Q: The target is a fasciclin domain-containing protein from Dyella: MITQVNNHKSHYTLVDLIDSSGPFTILRRALDIAGLSVMLSASGPYTLFAPNDRAFAKLPKGTVEHWLRAENRSDLLSVLKYHIFPGLASSADVGTMSHPKMLQGQATFITKEGDRIRIDGSNLIGVDMVSSNGVIHMIDTVMQPWHE

The starting nanobody is: EVQLVESGGGLVQAGDSLRLSCTASGRTRSIALTAWFRQAPGKEREFVSVIRWSSGSTDYADSVRGRFSISADSAKNTVYLQMNSLKPEDTAVYYCAVSFFSFLDSPSDYEEYFHWGQGTQVTVSS

Folding the sequences together gives this model.
């Protein structure tokens, strides 16, 4: 038969892992609407700091709905790119950084206290889920680009 | 996708032993942590034990430390929970869960796991 999946998949992209490895349903939908799913499926390497669904639930009511409207597509894209580092950064690598420049263009701020790593104050609560085109770290709040 | 099947539950007397099994199929190579939780009626899922596949390191809830033992058989994609000196308060549905993240900040927090088995009932009569 023509339909084949090696081990049902021989390798998993960043998008594949977002689909299959945790409660990232809001993030997954946001990536599709913003048009980033193709990039995260096909190119890289990238490091994705992935807010889970509980992280999105901490936002003020209506924030996600606002971003998902078509007229706010550029805001959504900016927020999502703020969660993507253009390069491969394991948790060990992240722990040595201070101000990594995100795909969106602004720098985030890394702090490390003992074994706890924070990016813009968001805690890395799960780390080093490796994909074929990058690595995913789970975070417990949604980061937002800052205004000058 | 990963599927998890628990087995080995049953009705036993206080002081008895049971061994639970959690067998994984599907996407098994990437499993980094396997944990046991339990849920008594009317209560939230409570952490029991966890094993890290890469190192074999383990941890236990205080209520079971010294009585329960977690181990893994990579050839069978199976994690075991050996439960000795069972007490009526150990009565619960026992669930296994896995994480694909190589490290979790709070591996005892059931909300950090997203892949669960159906559970197996353990009943300990006095």
């Amino acid at each position: 038969m023509i339909t084949q999946v090696n081990n049902h998949k021989s390798h998993y992209t960043l998008v594949d892992l977002i689909d299959s490895s945790g409660p990232f349903t809001i993030l997954r939908r946001a990536l599709d609407i913003a048009g980033l799913s193709v990039m995260l499926s096909a190119s890289g390497p990238y490091t994705l700091f992935a807010p889970n669904d509980r992280a999105f639930a901490k936002l003020p009511k209506g924030t996600v709905e606002h971003w998902l409207r078509a007229e706010n597509r550029s805001d959504l894209l900016s927020v999502l790119k703020y969660h993507i580092f253009p390069g491969l950064a394991s948790s060990a690598d992240v722990g040595t950084m201070s101000h990594p420049k995100m795909l969106q263009g602004q720098a985030t701020f890394i702090t490390k206290e003992g074994d706890r790593i924070r990016i813009d104050g968001s805690n890395l609560i799960g780390v080093d889920m490796v994909s074929s085109n990058g690595v995913i770290h789970m975070i417990d709040t949604v980061m937002q680009p800052w205004h000058e | 996708e990963v599927q998890l099947v628990e087995s080995g539950g049953g009705l036993v007397q206080a002081g008895d032993s049971l061994r639970l099994s959690c067998t994984a199929s599907g996407r098994t190579r990437s499993i980094a942590l396997t944990a046991w939780f339990r849920q008594a009626p009317g209560k939230e899922r409570e952490f029991v034990s966890v094993i890290r596949w890469s190192s074999g390191s383990t941890d236990y809830a205080d209520s079971v430390r010294g009585r329960f033992s977690i181990s893994a058989d990579s050839a069978k994609n199976t994690v075991y929970l050996q439960m000795n000196s069972l007490k009526p308060e150990d009565t619960a549905v026992y669930y296994c869960a896995v994480s694909f993240f190589s490290f979790l900040d709070s591996p005892s927090d059931y909300e950090e796991y997203f892949h669960w088995g159906q559970g197996t009932q353990v009943t300990v009569s006095s």

Where do they meet?

A: Mostly through CDR3. Numbering each chain sequentially, binder residues 102, 103 and 105 pair backbone to backbone with the target strand carrying Ile125 and Val127. Binder Phe101 sits among target Phe24, Met129, Ile136 and Met138, with binder Phe100 and Phe114 covering adjoining surface. Binder Glu111 forms a salt bridge with target Arg54, and Arg27 in CDR1 reaches target Tyr12. All structures and outcomes here are computed, not measured.

Q: How's binding affected by F103R with D105S?

A: Positively, in the prediction, so this design becomes the incumbent, the best so far. Both positions keep their backbone bonds and packing with target Val127 and Ile125, while binder Ser102 shifts a hydrogen bond to target Asp128's backbone. A less negative loop may suit that acidic neighbour, but neither mutation is isolated.

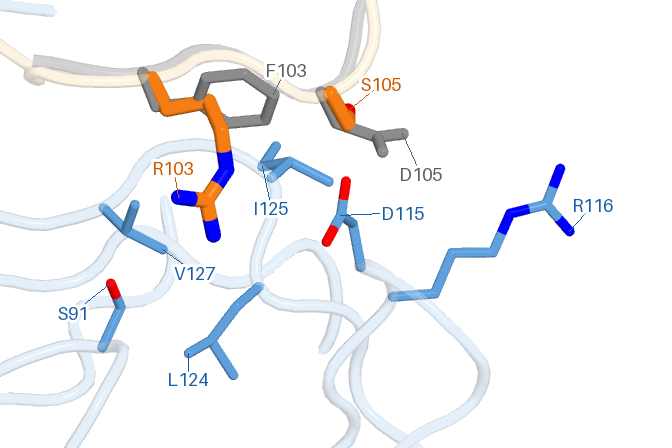
F103R and D105S near target Ile125 and Val127, with old side chains gray, new ones orange and target residues blue. Dashes in these pictures mark polar contacts in a single prediction; a bond that most other predictions lack is treated as absent in the text.

Q: Does the R103T, F114L variant still hold onto the target as well as before?

A: No, it is predicted to hold on far less well. Thr103 keeps the strand contacts. Leu114 still touches target Gly22 and Pro23 but loses Met138, perhaps because leucine lacks the ring's reach.

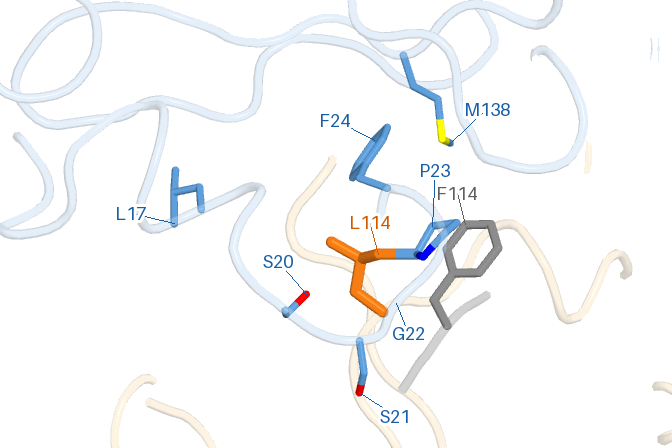
F114L beside target Gly22, Pro23 and Met138.

Q: Tell me whether the S54A, S106D variant gains or loses affinity.

A: Neither; predicted affinity is about the same, and the incumbent stays. Neither position, in CDR2 and CDR3 respectively, has a steady target contact before or after.

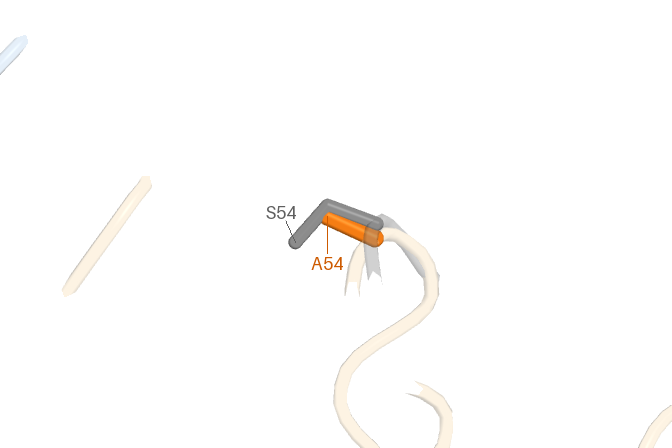
S54A, with no target residue close enough to draw.

Q: State whether F101L with L104P is favourable or unfavourable for binding.

A: Strongly unfavourable, as modelled, with no reliable placement on the target. Phe101 had filled a broad hydrophobic patch, while Leu104 only grazed target Ile125 and Gly126. Leucine may underfill the patch, and proline may distort the paired backbone.

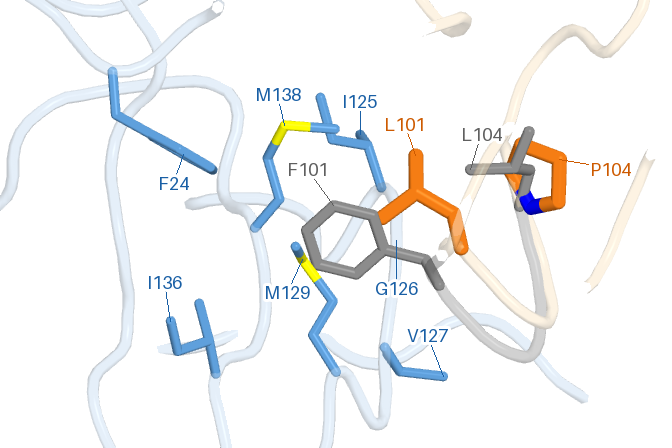
F101L and L104P with target Phe24, Ile125, Met129 and Met138.

Q: True or false: compared with the incumbent, F101V with F114H changes binding very little.

A: False; predicted binding deteriorates sharply, and no dependable complex emerges. Both original rings touched target Met138. A smaller valine and a more polar histidine probably cover that hydrophobic surface poorly.

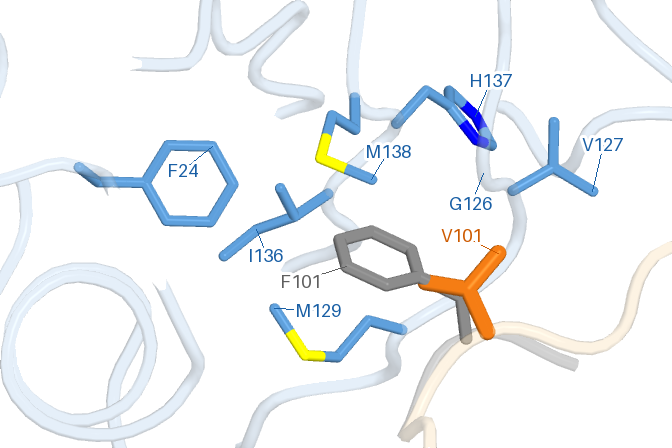
F101V, overlaid on the earlier design's pose, amid target Phe24, Met129 and Ile136.

Q: Does the S30L, S54A variant retain less affinity than the incumbent?

A: No, it is predicted to hold more, and both mutations carry forward. In CDR1, Ser30 had no steady contact, whereas Leu30 rests against target Tyr12 and Leu17. Ala54 remains uninvolved. Added hydrophobic contact could explain the gain, although S30L is not tried alone.

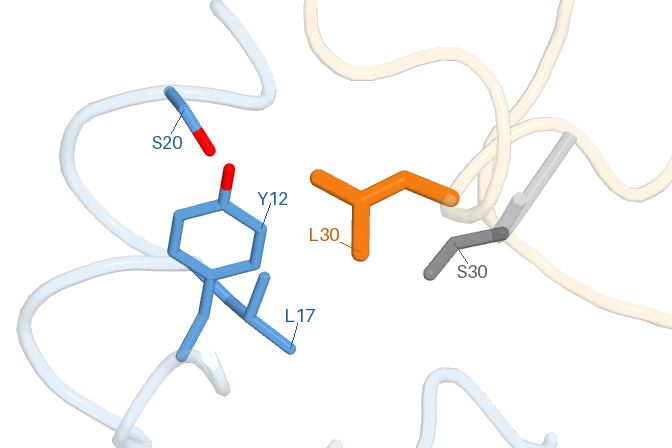
S30L beside target Tyr12, Leu17 and Ser20.

Q: How's binding affected by R29Y, S102F and L104H together?

A: Very negatively, by prediction, and the binder's position becomes uncertain. Arg29 and Leu104 only brushed the target, but Ser102 hydrogen-bonded to target Val127 and Asp128. Phenylalanine removes the hydroxyl and may crowd the strand, though any of the three could contribute.

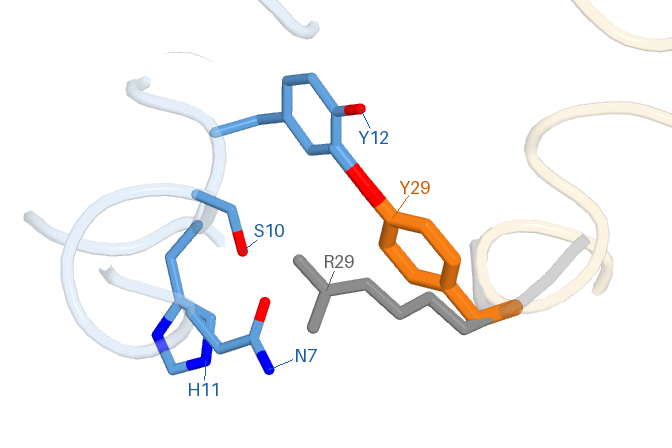
R29Y near target His11 and Tyr12.

Q: Does the S106D, P107D, E112L variant hold on as well as before?

A: Yes, and even better in the prediction, making it the incumbent. Glu112 only skimmed target Arg54, Ile125 and Met138; Leu112 settles against Ile125, a plausible hydrophobic match. Positions 106 and 107 still make no steady contact, but could affect loop shape, so the credit belongs to the set.

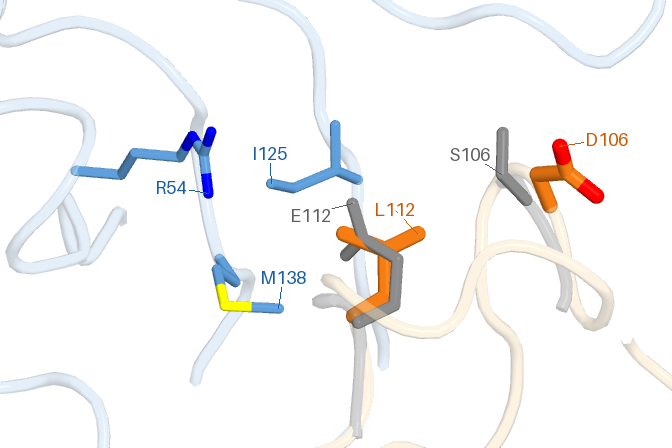
E112L and S106D with target Arg54, Ile125 and Met138.

Q: Tell me whether the R29W, L104R variant gains or loses affinity.

A: It loses much predicted affinity, even though Trp29 finds new contacts with target His8 and Tyr12. Arg104 bonds to target Asp115's backbone but approaches the target's positive Lys112, and binder Arg103 loses its backbone bond to target Val127. Repulsion and disturbed pairing may outweigh the additions.

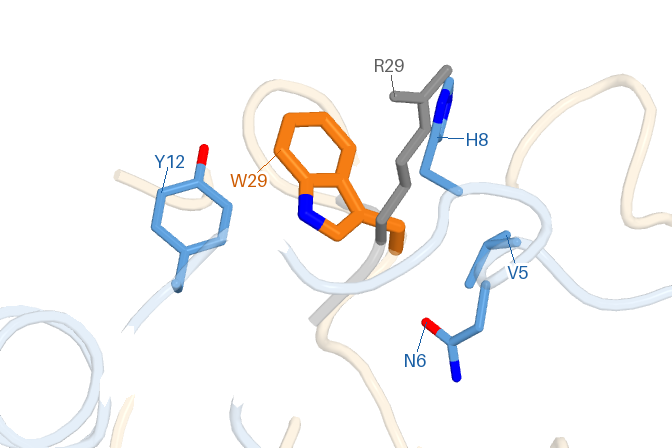
R29W near target His8 and Tyr12.

Q: Is R27N with F101M favourable or unfavourable?

A: Strongly unfavourable, as computed. Asn27 gives up arginine's contact with target Tyr12. Met101 retains most of the hydrophobic patch but loses target Val127, as does binder Arg103. The rigid ring may help hold the loop against the strand, though the CDR1 loss could also matter.

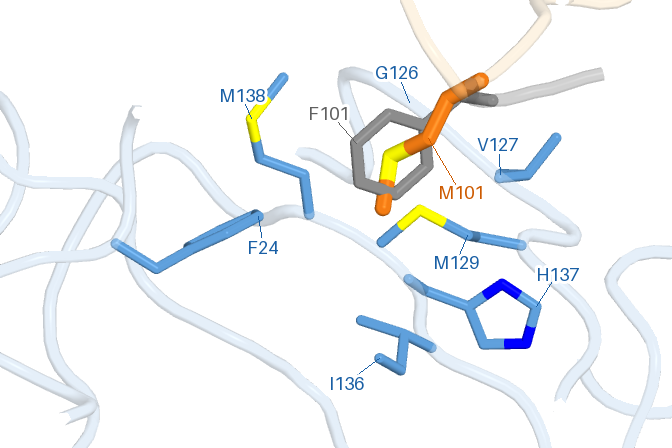
F101M among target Phe24, Val127, Met129 and Met138.

Q: True or false: R29Y, R103G and E111P together change binding very little.

A: False; modelled binding deteriorates greatly. Tyr29 gains a hydrogen bond and packing with target Tyr12, but Gly103 keeps only its backbone bond to target Val127, and Pro111 loses the salt bridge to target Arg54. Glycine and proline may also alter the loop's preferred shape.

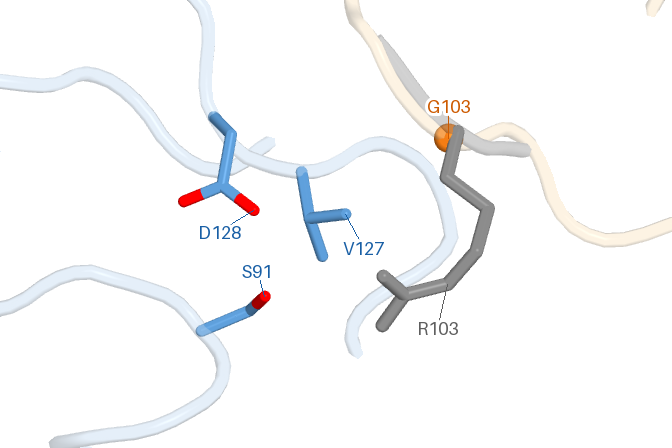
R103G beside target Ser91, Val127 and Asp128.

Q: Does the S102H, R103Y variant retain less affinity than the incumbent?

A: Yes, far less is predicted. His102 loses serine's contacts with target Asp128, and Tyr103 leaves target Val127 for Gly126. The binder shifts, its Leu104 replacing Ser105 as the backbone partner of target Ile125. These rings together seem to disturb the strand alignment.

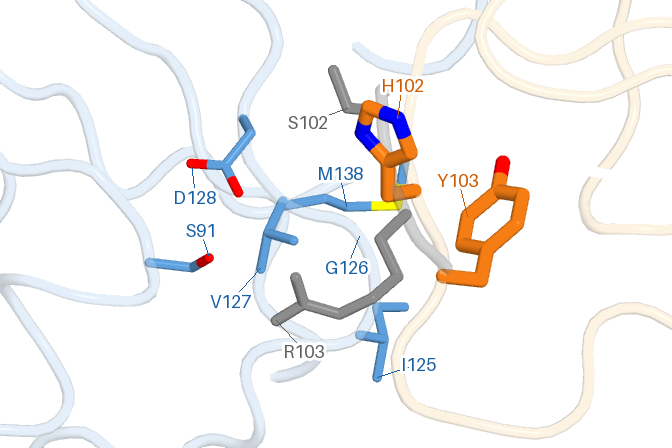
R103Y and S102H along target Ile125 to Asp128.

Q: How's binding affected by F100R with S102T?

A: Negatively, in the prediction. Arg100 keeps target Met129 but loses Ser20 and Ser21, and binder His115 also lets go of that Ser21. Thr102 preserves serine's hydrogen bonds but not its packing against target Asp128. Looser contact with the target helix may contribute.

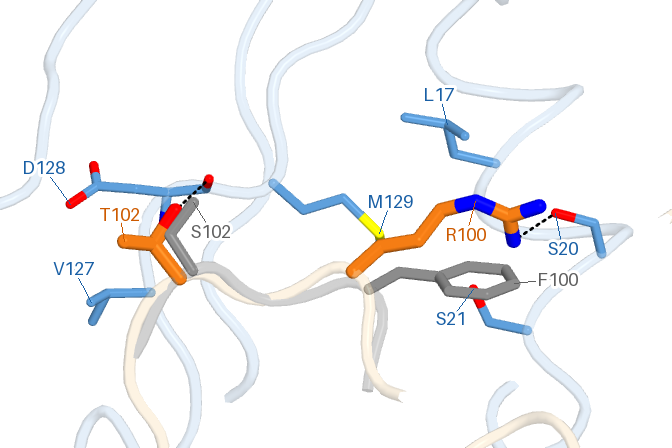
F100R and S102T with target Ser20, Ser21, Asp128 and Met129.

Q: Does the R52E, S102R, S105R variant hold on as well as before?

A: No, it is expected to hold on less well. Glu52 loses a glancing contact with target Ile2. Arg102 gains a salt bridge with target Asp128, but Arg105 abandons target Ile125 and lies near the target's like-charged Arg116. Binder Arg103 also leaves target Val127, so the bridge apparently cannot offset the losses.

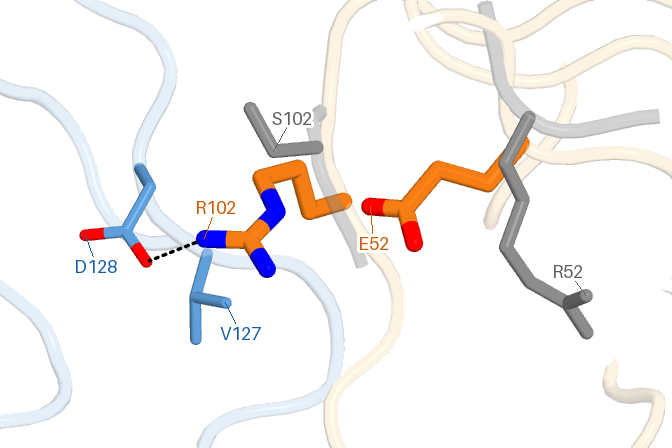
S102R and R52E with target Val127 and Asp128.

Q: Tell me whether the A54D, F114N variant gains or loses affinity.

A: It loses predicted affinity. Position 54 stays marginal, while Asn114 only grazes the surface where phenylalanine rested on target Pro23 and Met138. The binder shifts and its His115 loses target Ser21, suggesting that a small polar side chain anchors this edge poorly.

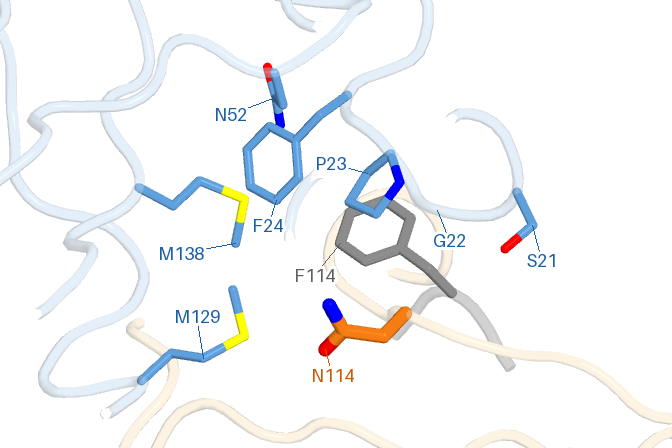
F114N near target Gly22, Pro23 and Met138.

Q: Which design is best overall?

A: The one carrying S30L, S54A, F103R, D105S, S106D, P107D and E112L. It has a confidently modelled interface and is predicted to bind far better than the start: EVQLVESGGGLVQAGDSLRLSCTASGRTRLIALTAWFRQAPGKEREFVSVIRWASGSTDYADSVRGRFSISADSAKNTVYLQMNSLKPEDTAVYYCAVSFFSRLSDDSDYELYFHWGQGTQVTVSS

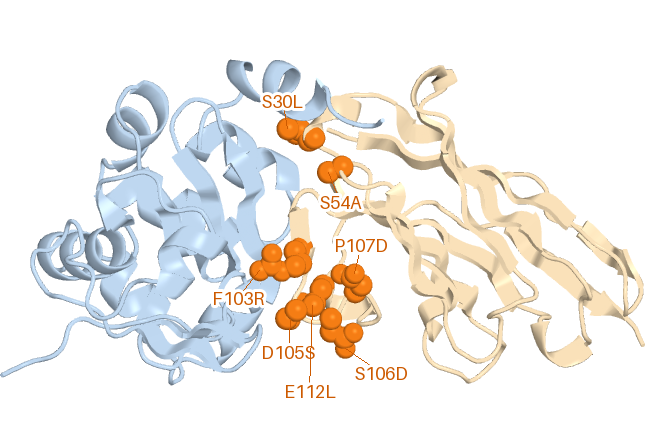
The whole final complex, target pale blue and binder pale orange, with side chains that differ from the start as orange spheres.

Q: What does this target want from a binder?

A: The predictions favour phenylalanine at binder positions 100, 101 and 114, covering the surface around target Phe24, Met129 and Met138. They also favour intact backbone pairing with target Ile125 and Val127, with small serines at binder 102 and 105 and arginine at 103. Around that core, the preferred design sets Leu30 against target Tyr12 and Leu17, Arg27 against target Tyr12, Leu112 against target Ile125, and an acidic Glu111 opposite target Arg54.

Because the mutations come in groups, individual preferences are inferences. Still, the predictions argue against replacing those phenylalanines, putting bulky residues at 102, introducing glycine or proline into the paired stretch, or bringing positive charge near target Lys112 and Arg116. New peripheral contacts do not appear to make up for a disturbed core.